Engineer: The target is a bacterial PIN domain-containing protein: MKVVFDSNILIAALLFPGGRAEAAVANILDGVDDLLISRPIIQEVLSVLATKFSRDKEEFSRVAVVLGEMGELVEPSRRLSVFRDEPDNRILECAVEGEAEAIVTGDKTMLAVGEYEGIRLITLADYLGKPRGGKKRRP

The starting nanobody, numbered sequentially along its chain, is: QWQLVESGGGLVQAGGSLRLSCTASGFLSRTTTAGWYRQTAGNEREWVAFISVLGFGNYADSVKGRFTISRDNAKNTVYLQMNSLKPEDTAVYYCAAYDYSTGYESWGQGTPVTVSS

The two are predicted to dock like this:
Amino acid sequence: MKVVFDSNILIAALLFPGGRAEAAVANILDGVDDLLISRPIIQEVLSVLATKFSRDKEEFSRVAVVLGEMGELVEPSRRLSVFRDEPDNRILECAVEGEAEAIVTGDKTMLAVGEYEGIRLITLADYLGKPRGGKKRRP
Amino acid sequence: QWQLVESGGGLVQAGGSLRLSCTASGFLSRTTTAGWYRQTAGNEREWVAFISVLGFGNYADSVKGRFTISRDNAKNTVYLQMNSLKPEDTAVYYCAAYDYSTGYESWGQGTPVTVSS
């Protein structure tokens, strides 16, 4: 499944042990699902790390590289104004351009939309509870 | 089914450094997270550090800036570099690993660290 993760999921997977965010990222690393990501999403992650979690500059470069390598980098061609919060619009633009099947988010204004242009907006719990198909490696 | 073996513990003076190693008998996959915990007598184990599946270290407030976690997948080993050690760092240090693909969890037997004044 092609998915976009809300910036907060990526931040949680970087900072907090043993949680659902880390389990979601493990699905991407294991090849179960494919992550779509964009420069605005990476920039939002870096901004939050800098201002709210006091991470240093060397970590920012590593974060940017890891996120870019983990996902498929998408260059959105559309500018959307669906949400009042502009970072949420950047998430939606990535999903539209990359033809994502879902956006995984905890944001209640996004979840209230439910679906946009065939893209489902779902919780992290719903994402992790779903049956998995995909590119699983087999011995 | 890993066995985790810690090494590198011992006696050190305050202000000194130690490097703990945790070697797995099996492969540490890219979906494996690993961490270090410590325990003093009569207390619960406390989290010290972990290295995420993305390869990033995170630390308890009491050790931030002094401890660094890293991993070398080619050697199936997780390291804890402990600098500027304090007497309150005295504990038995345990390595633990969890794999999100399998759900398998393992703990080492522990390595004692003593920091003298």
């Amino acid at each position: 499944m092609k998915v976009v993760f809300d910036s907060n999921i990526l931040i949680a997977a970087l900072l907090f042990p043993g949680g659902r965010a880390e389990a979601a990222v493990a699905n991407i690393l294991d090849g179960v699902d494919d992550l779509l990501i964009s420069r605005p999403i990476i920039q939002e992650v870096l901004s939050v790390l800098a201002t709210k979690f006091s991470r240093d500059k060397e970590e920012f470069s590593r974060v940017a590289v890891v996120l870019g390598e983990m996902g498929e980098l998408v260059e959105p061609s559309r500018r959307l104004s669906v949400f009042r919060d502009e970072p949420d619009n950047r998430i939606l633009e990535c999903a539209v351009e990359g033809e994502a099947e879902a956006i995984v988010t905890g944001d209640k204004t996004m979840l209230a939309v439910g679906e946009y242009e065939g893209i489902r907006l779902i919780t992290l719990a719903d994402y992790l509870g779903k049956p998995r198909g995909g590119k699983k490696r087999r011995p | 089914q890993w066995q985790l073996v810690e090494s590198g513990g011992g006696l050190v003076q305050a202000g000194g450094s130690l490097r703990l190693s945790c070697t797995a008998s099996g492969f540490l996959s890219r979906t494996t997270t690993a961490g270090w915990y410590r325990q003093t007598a009569g207390n619960e184990r406390e989290w010290v550090a972990f290295i995420s599946v993305l390869g990033f270290g995170n630390y308890a407030d009491s050790v931030k800036g002094r401890f660094t976690i890293s991993r070398d997948n080619a050697k199936n080993t997780v390291y804890l570099q402990m600098n500027s050690l304090k007497p309150e760092d005295t504990a038995v240090y345990y390595c633990a690993a969890y794999d999100y693909s399998t759900g398998y969890e393992s703990w080492g037997q522990g390595t004692p660290v003593t920091v003298s004044s």

Analyst: All structures and binding outcomes here are computed predictions, not laboratory measurements.

Engineer: Is predicted binding gained or reduced with F50M and V53F, both in the binder's CDR2?

Analyst: Reduced, so the starting design stays. Methionine still meets target P17, and phenylalanine at 53 adds target V25 and A26 to valine's contacts with E22 and L29. However, binder T31, L54 and F56 lose target D30, M70 and V66, respectively. The ring may displace its neighbours, but neither substitution can be blamed alone.

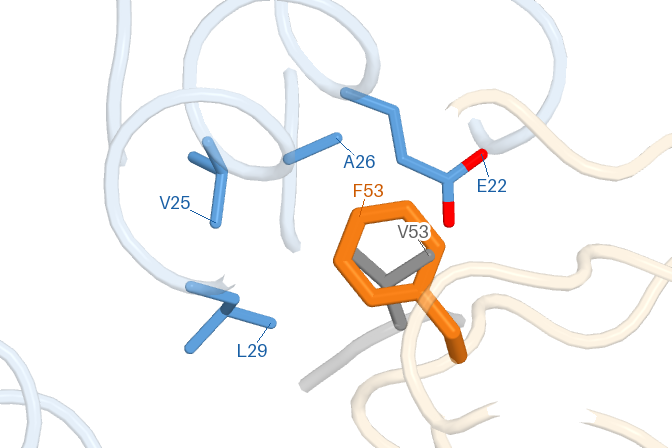
V53F, with the old side chain gray, the new one orange, and target E22, V25, A26 and L29 blue. Dashes in these pictures mark polar contacts in a single prediction; the discussion ignores those that don't recur across predictions.

Engineer: Gain, loss or no change from V53T alone?

Analyst: A predicted loss. Threonine keeps the backbone hydrogen bond to target E22 and adds another bond to it, but gives up valine's packing against E22 and L29. Since the two side chains are similar in size, this position seems to prefer a nonpolar surface.

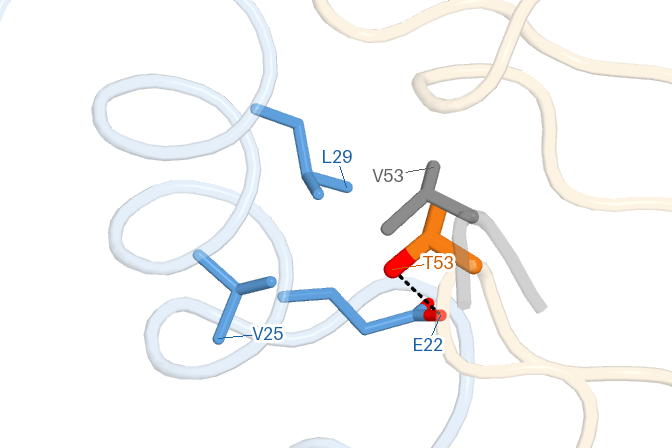
V53T beside target E22, V25 and L29.

Engineer: How does S52G with V53I compare with the best design so far?

Analyst: It probably outperforms it, and both substitutions carry forward. Binder position 52 only grazes the target, before and after. Isoleucine keeps valine's contacts and reaches V25 and A26 on the target helix. Phenylalanine reached those too, so isoleucine's smaller bulk or the room left by glycine may matter, but their effects can't be separated.

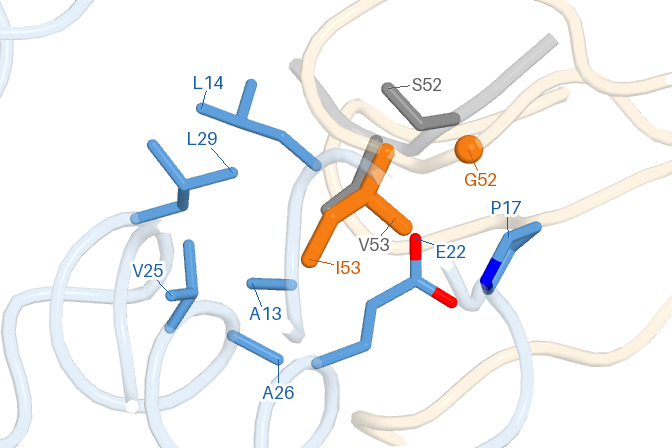
S52G and V53I among target L14, P17, E22, V25, A26 and L29.

Engineer: Is binding gained or reduced with T33R in CDR1 and Y104E in CDR3?

Analyst: Neither; predicted binding is about the same, and the pair is dropped. Arginine rests against target G18 and E22, where threonine only brushed the surface. Glutamate forms a salt bridge with target K135, where tyrosine had no steady partner. Binder N58 loses its contact with target L15, which may offset these additions.

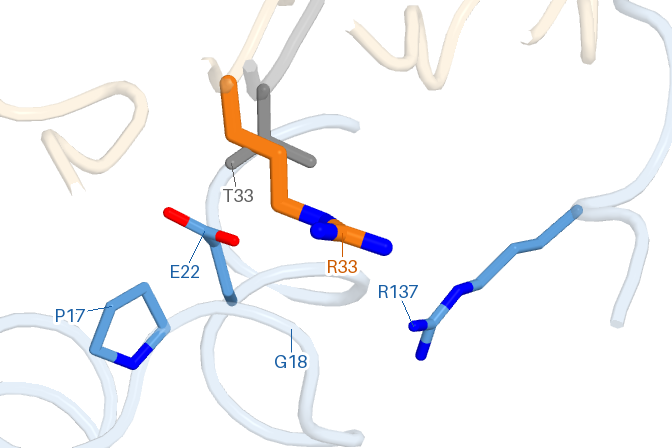
T33R near target P17, G18 and E22.

Engineer: Gain, loss or no change from L54T in CDR2?

Analyst: A computed loss. Leucine lies against target L14, V25 and V66, while threonine reaches only L14. The backbone hydrogen bond from binder G55 to target R62 also disappears. A short, polar side chain probably leaves this hydrophobic patch underfilled.

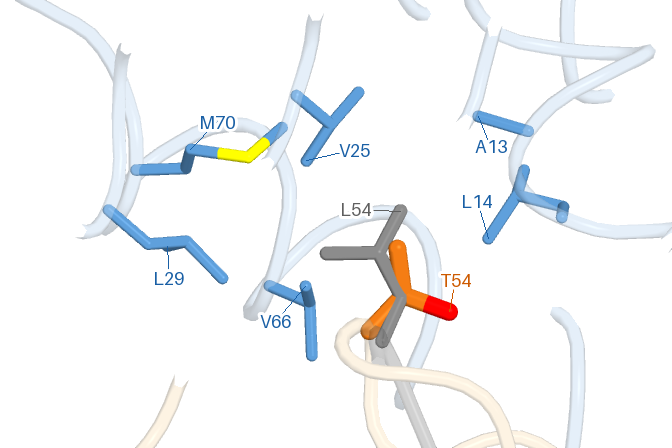
L54T with target L14, V25, V66 and M70.

Engineer: Evaluate G57Y, in the same loop, against the best design so far.

Analyst: It probably underperforms. Glycine skims target R55, and tyrosine finds no lasting contact. Next door, binder N58 loses its hydrogen bond to the target L14 backbone and its contact with P17, suggesting that the loop accommodates a large side chain poorly here.

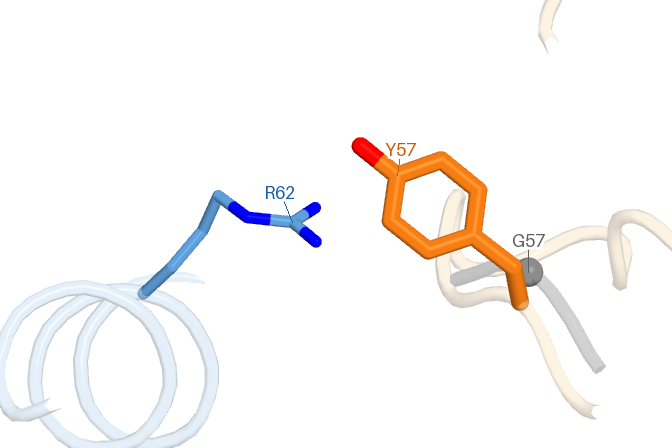
G57Y shown with target R62.

Engineer: Is binding gained or reduced with G52K?

Analyst: Greatly reduced, in the prediction. Unlike glycine, lysine engages the target closely, touching L14, hydrogen bonding to the F16 backbone and forming a salt bridge with E22. But binder N58 loses its hold on target L14, L15 and P17. The long side chain probably wedges into a tight space at the rest of the loop's expense.

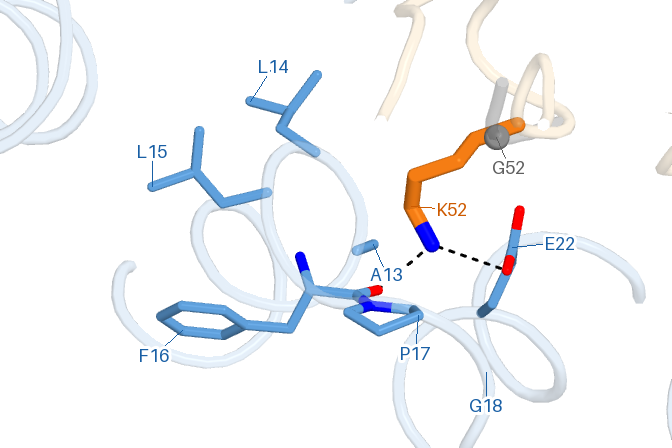
G52K among target L14, L15, F16, P17 and E22.

Engineer: Gain, loss or no change from Y100R in CDR3?

Analyst: A large predicted loss. Tyrosine lies along target E22, A23 and A26, hydrogen bonding to E22 and the G18 backbone. Arginine holds G18 and A23 but loses A26 and, despite its complementary charge, E22. The binder also shifts on the target, so the ring may help anchor it.

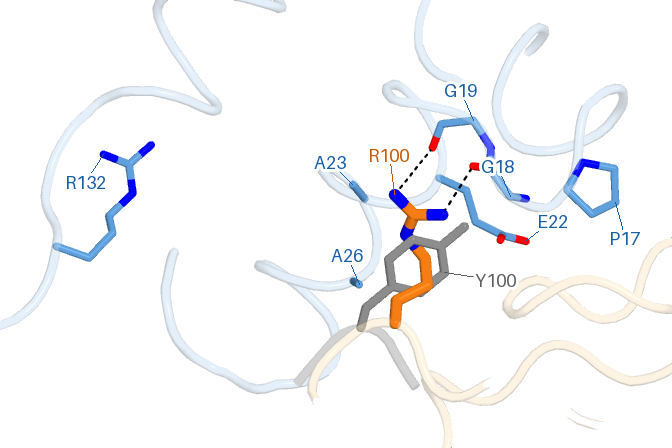
Y100R beside target G18, E22, A23 and A26.

Engineer: How does G103E, also in CDR3, compare with the best design so far?

Analyst: It probably matches it, and glycine stays. Neither residue makes steady contact with the target, so the added charge appears to have nothing to act on.

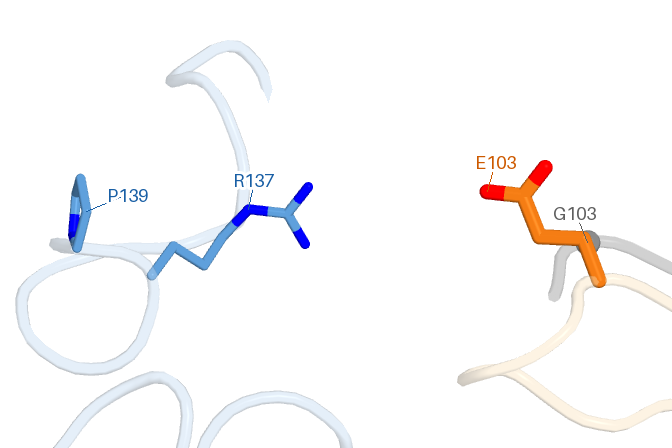
G103E shown with target R137 and P139.

Engineer: Is binding gained or reduced with Y100D?

Analyst: Predicted binding is sharply reduced. Aspartate only grazes target A23 and A26, and tyrosine's hydrogen bonds to G18 and E22 are gone. It is probably too short to cover this surface, and its negative charge may be unwelcome near target E22.

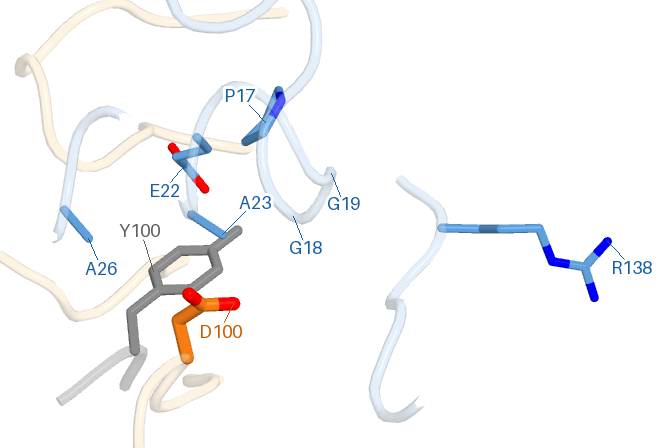
Y100D with target G18, E22, A23 and A26.

Engineer: Gain, loss or no change from Y104W?

Analyst: Essentially no change is predicted, so it isn't kept. Tryptophan, like tyrosine, has no stable partner on the target. Elsewhere, binder L54 picks up target M70 while binder F56 loses target R62, with no evident net effect.

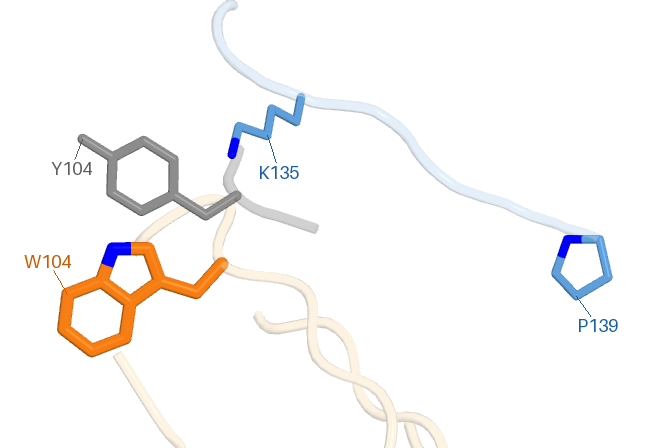
Y104W shown with target K135 and P139.

Engineer: Evaluate Y104R against the best design so far.

Analyst: It probably performs about equally, and tyrosine stays. Arginine doesn't settle against the target either. Together with the tryptophan trial and the paired glutamate trial, this suggests that binder position 104 contributes little.

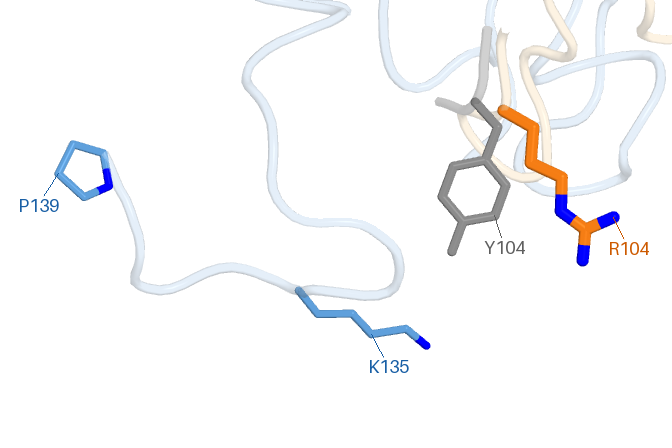
Y104R shown with target K135 and P139.

Engineer: Is binding gained or reduced with T31S in CDR1?

Analyst: Neither, by the prediction, so threonine remains. Serine keeps the contact with target A26 and adds a hydrogen bond to D30, but binder S101 loses its own bond to that aspartate. One bond seems simply to replace the other.

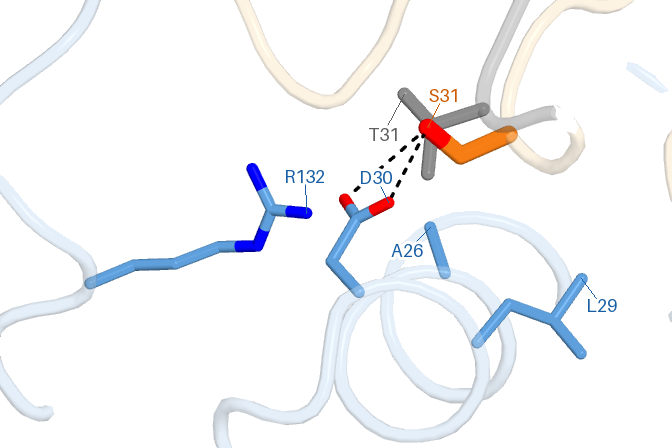
T31S near target A26, L29 and D30.

Engineer: Gain, loss or no change from Y100H?

Analyst: A predicted gain, and it carries forward. Histidine preserves the packing along target E22, A23 and A26 and the hydrogen bond to E22, and rests against G18 instead of bonding to its backbone. Binder L54 gains target M70, and binder F56 trades target R62 for R55. Given the arginine and aspartate results, a hydrogen-bonding ring seems to suit this site, and the smaller one may seat better.

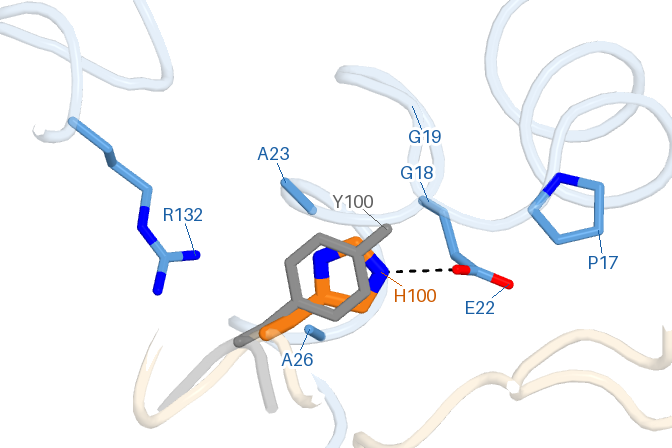
Y100H beside target G18, E22, A23 and A26.

Engineer: How does E105D in CDR3 compare with the best design so far?

Analyst: It probably matches it and isn't adopted. Glutamate makes only glancing contact with target R138, and the shorter aspartate has no steady contact, so there was apparently little to lose.

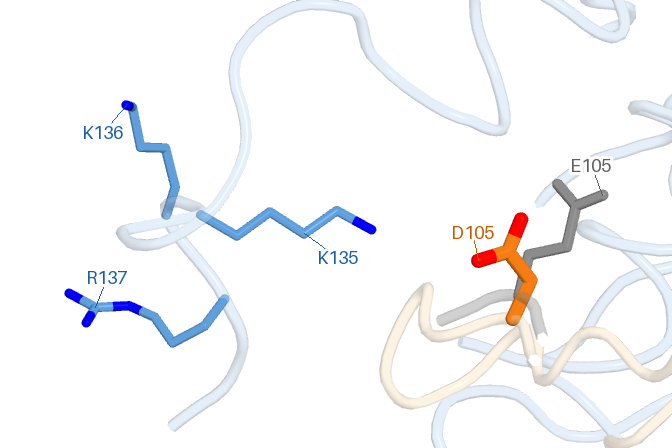
E105D shown with target K135, K136 and R137.

Engineer: Is binding gained or reduced with N58I in CDR2?

Analyst: Gained, in the prediction, and the substitution is kept. Asparagine hydrogen bonds to the target L14 backbone and touches L15. Isoleucine gives up that bond and lies against both L15 and P17. Covering these nonpolar residues seems to be worth more than the polar link.

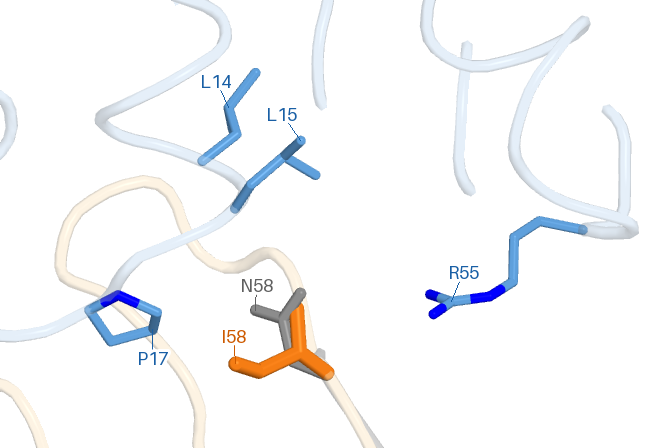
N58I with target L14, L15, P17 and R55.

Engineer: Which design is best overall?

Analyst: The one carrying S52G, V53I, N58I and Y100H, which is predicted to bind far better than the start: QWQLVESGGGLVQAGGSLRLSCTASGFLSRTTTAGWYRQTAGNEREWVAFIGILGFGIYADSVKGRFTISRDNAKNTVYLQMNSLKPEDTAVYYCAAYDHSTGYESWGQGTPVTVSS

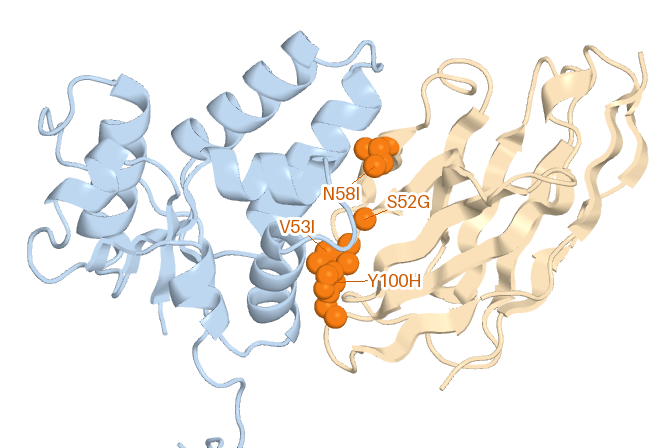
The final complex, with the target pale blue, the binder pale orange and side chains that differ from the start as orange spheres.

Engineer: What does this target want from a binder?

Analyst: The predictions favor a largely hydrophobic CDR2. Binder I53 meets target V25, A26 and L29 while its backbone bonds to E22. Binder L54 covers target L14, V25, V66 and M70, and binder I58 covers target L15 and P17. Binder F56, never varied, also sits against target L14, L49 and F53. In CDR3, they favor a ring at 100 that can hydrogen bond to target E22, with histidine the best of those tried.

They disfavor threonine at binder 53 or 54, bulky replacements for the glycines at 52 and 57, and arginine or aspartate at 100. The substitutions at 103 to 105 make little difference. An added hydrogen bond or salt bridge is not enough to improve predicted binding here, so judge each by the contacts it displaces.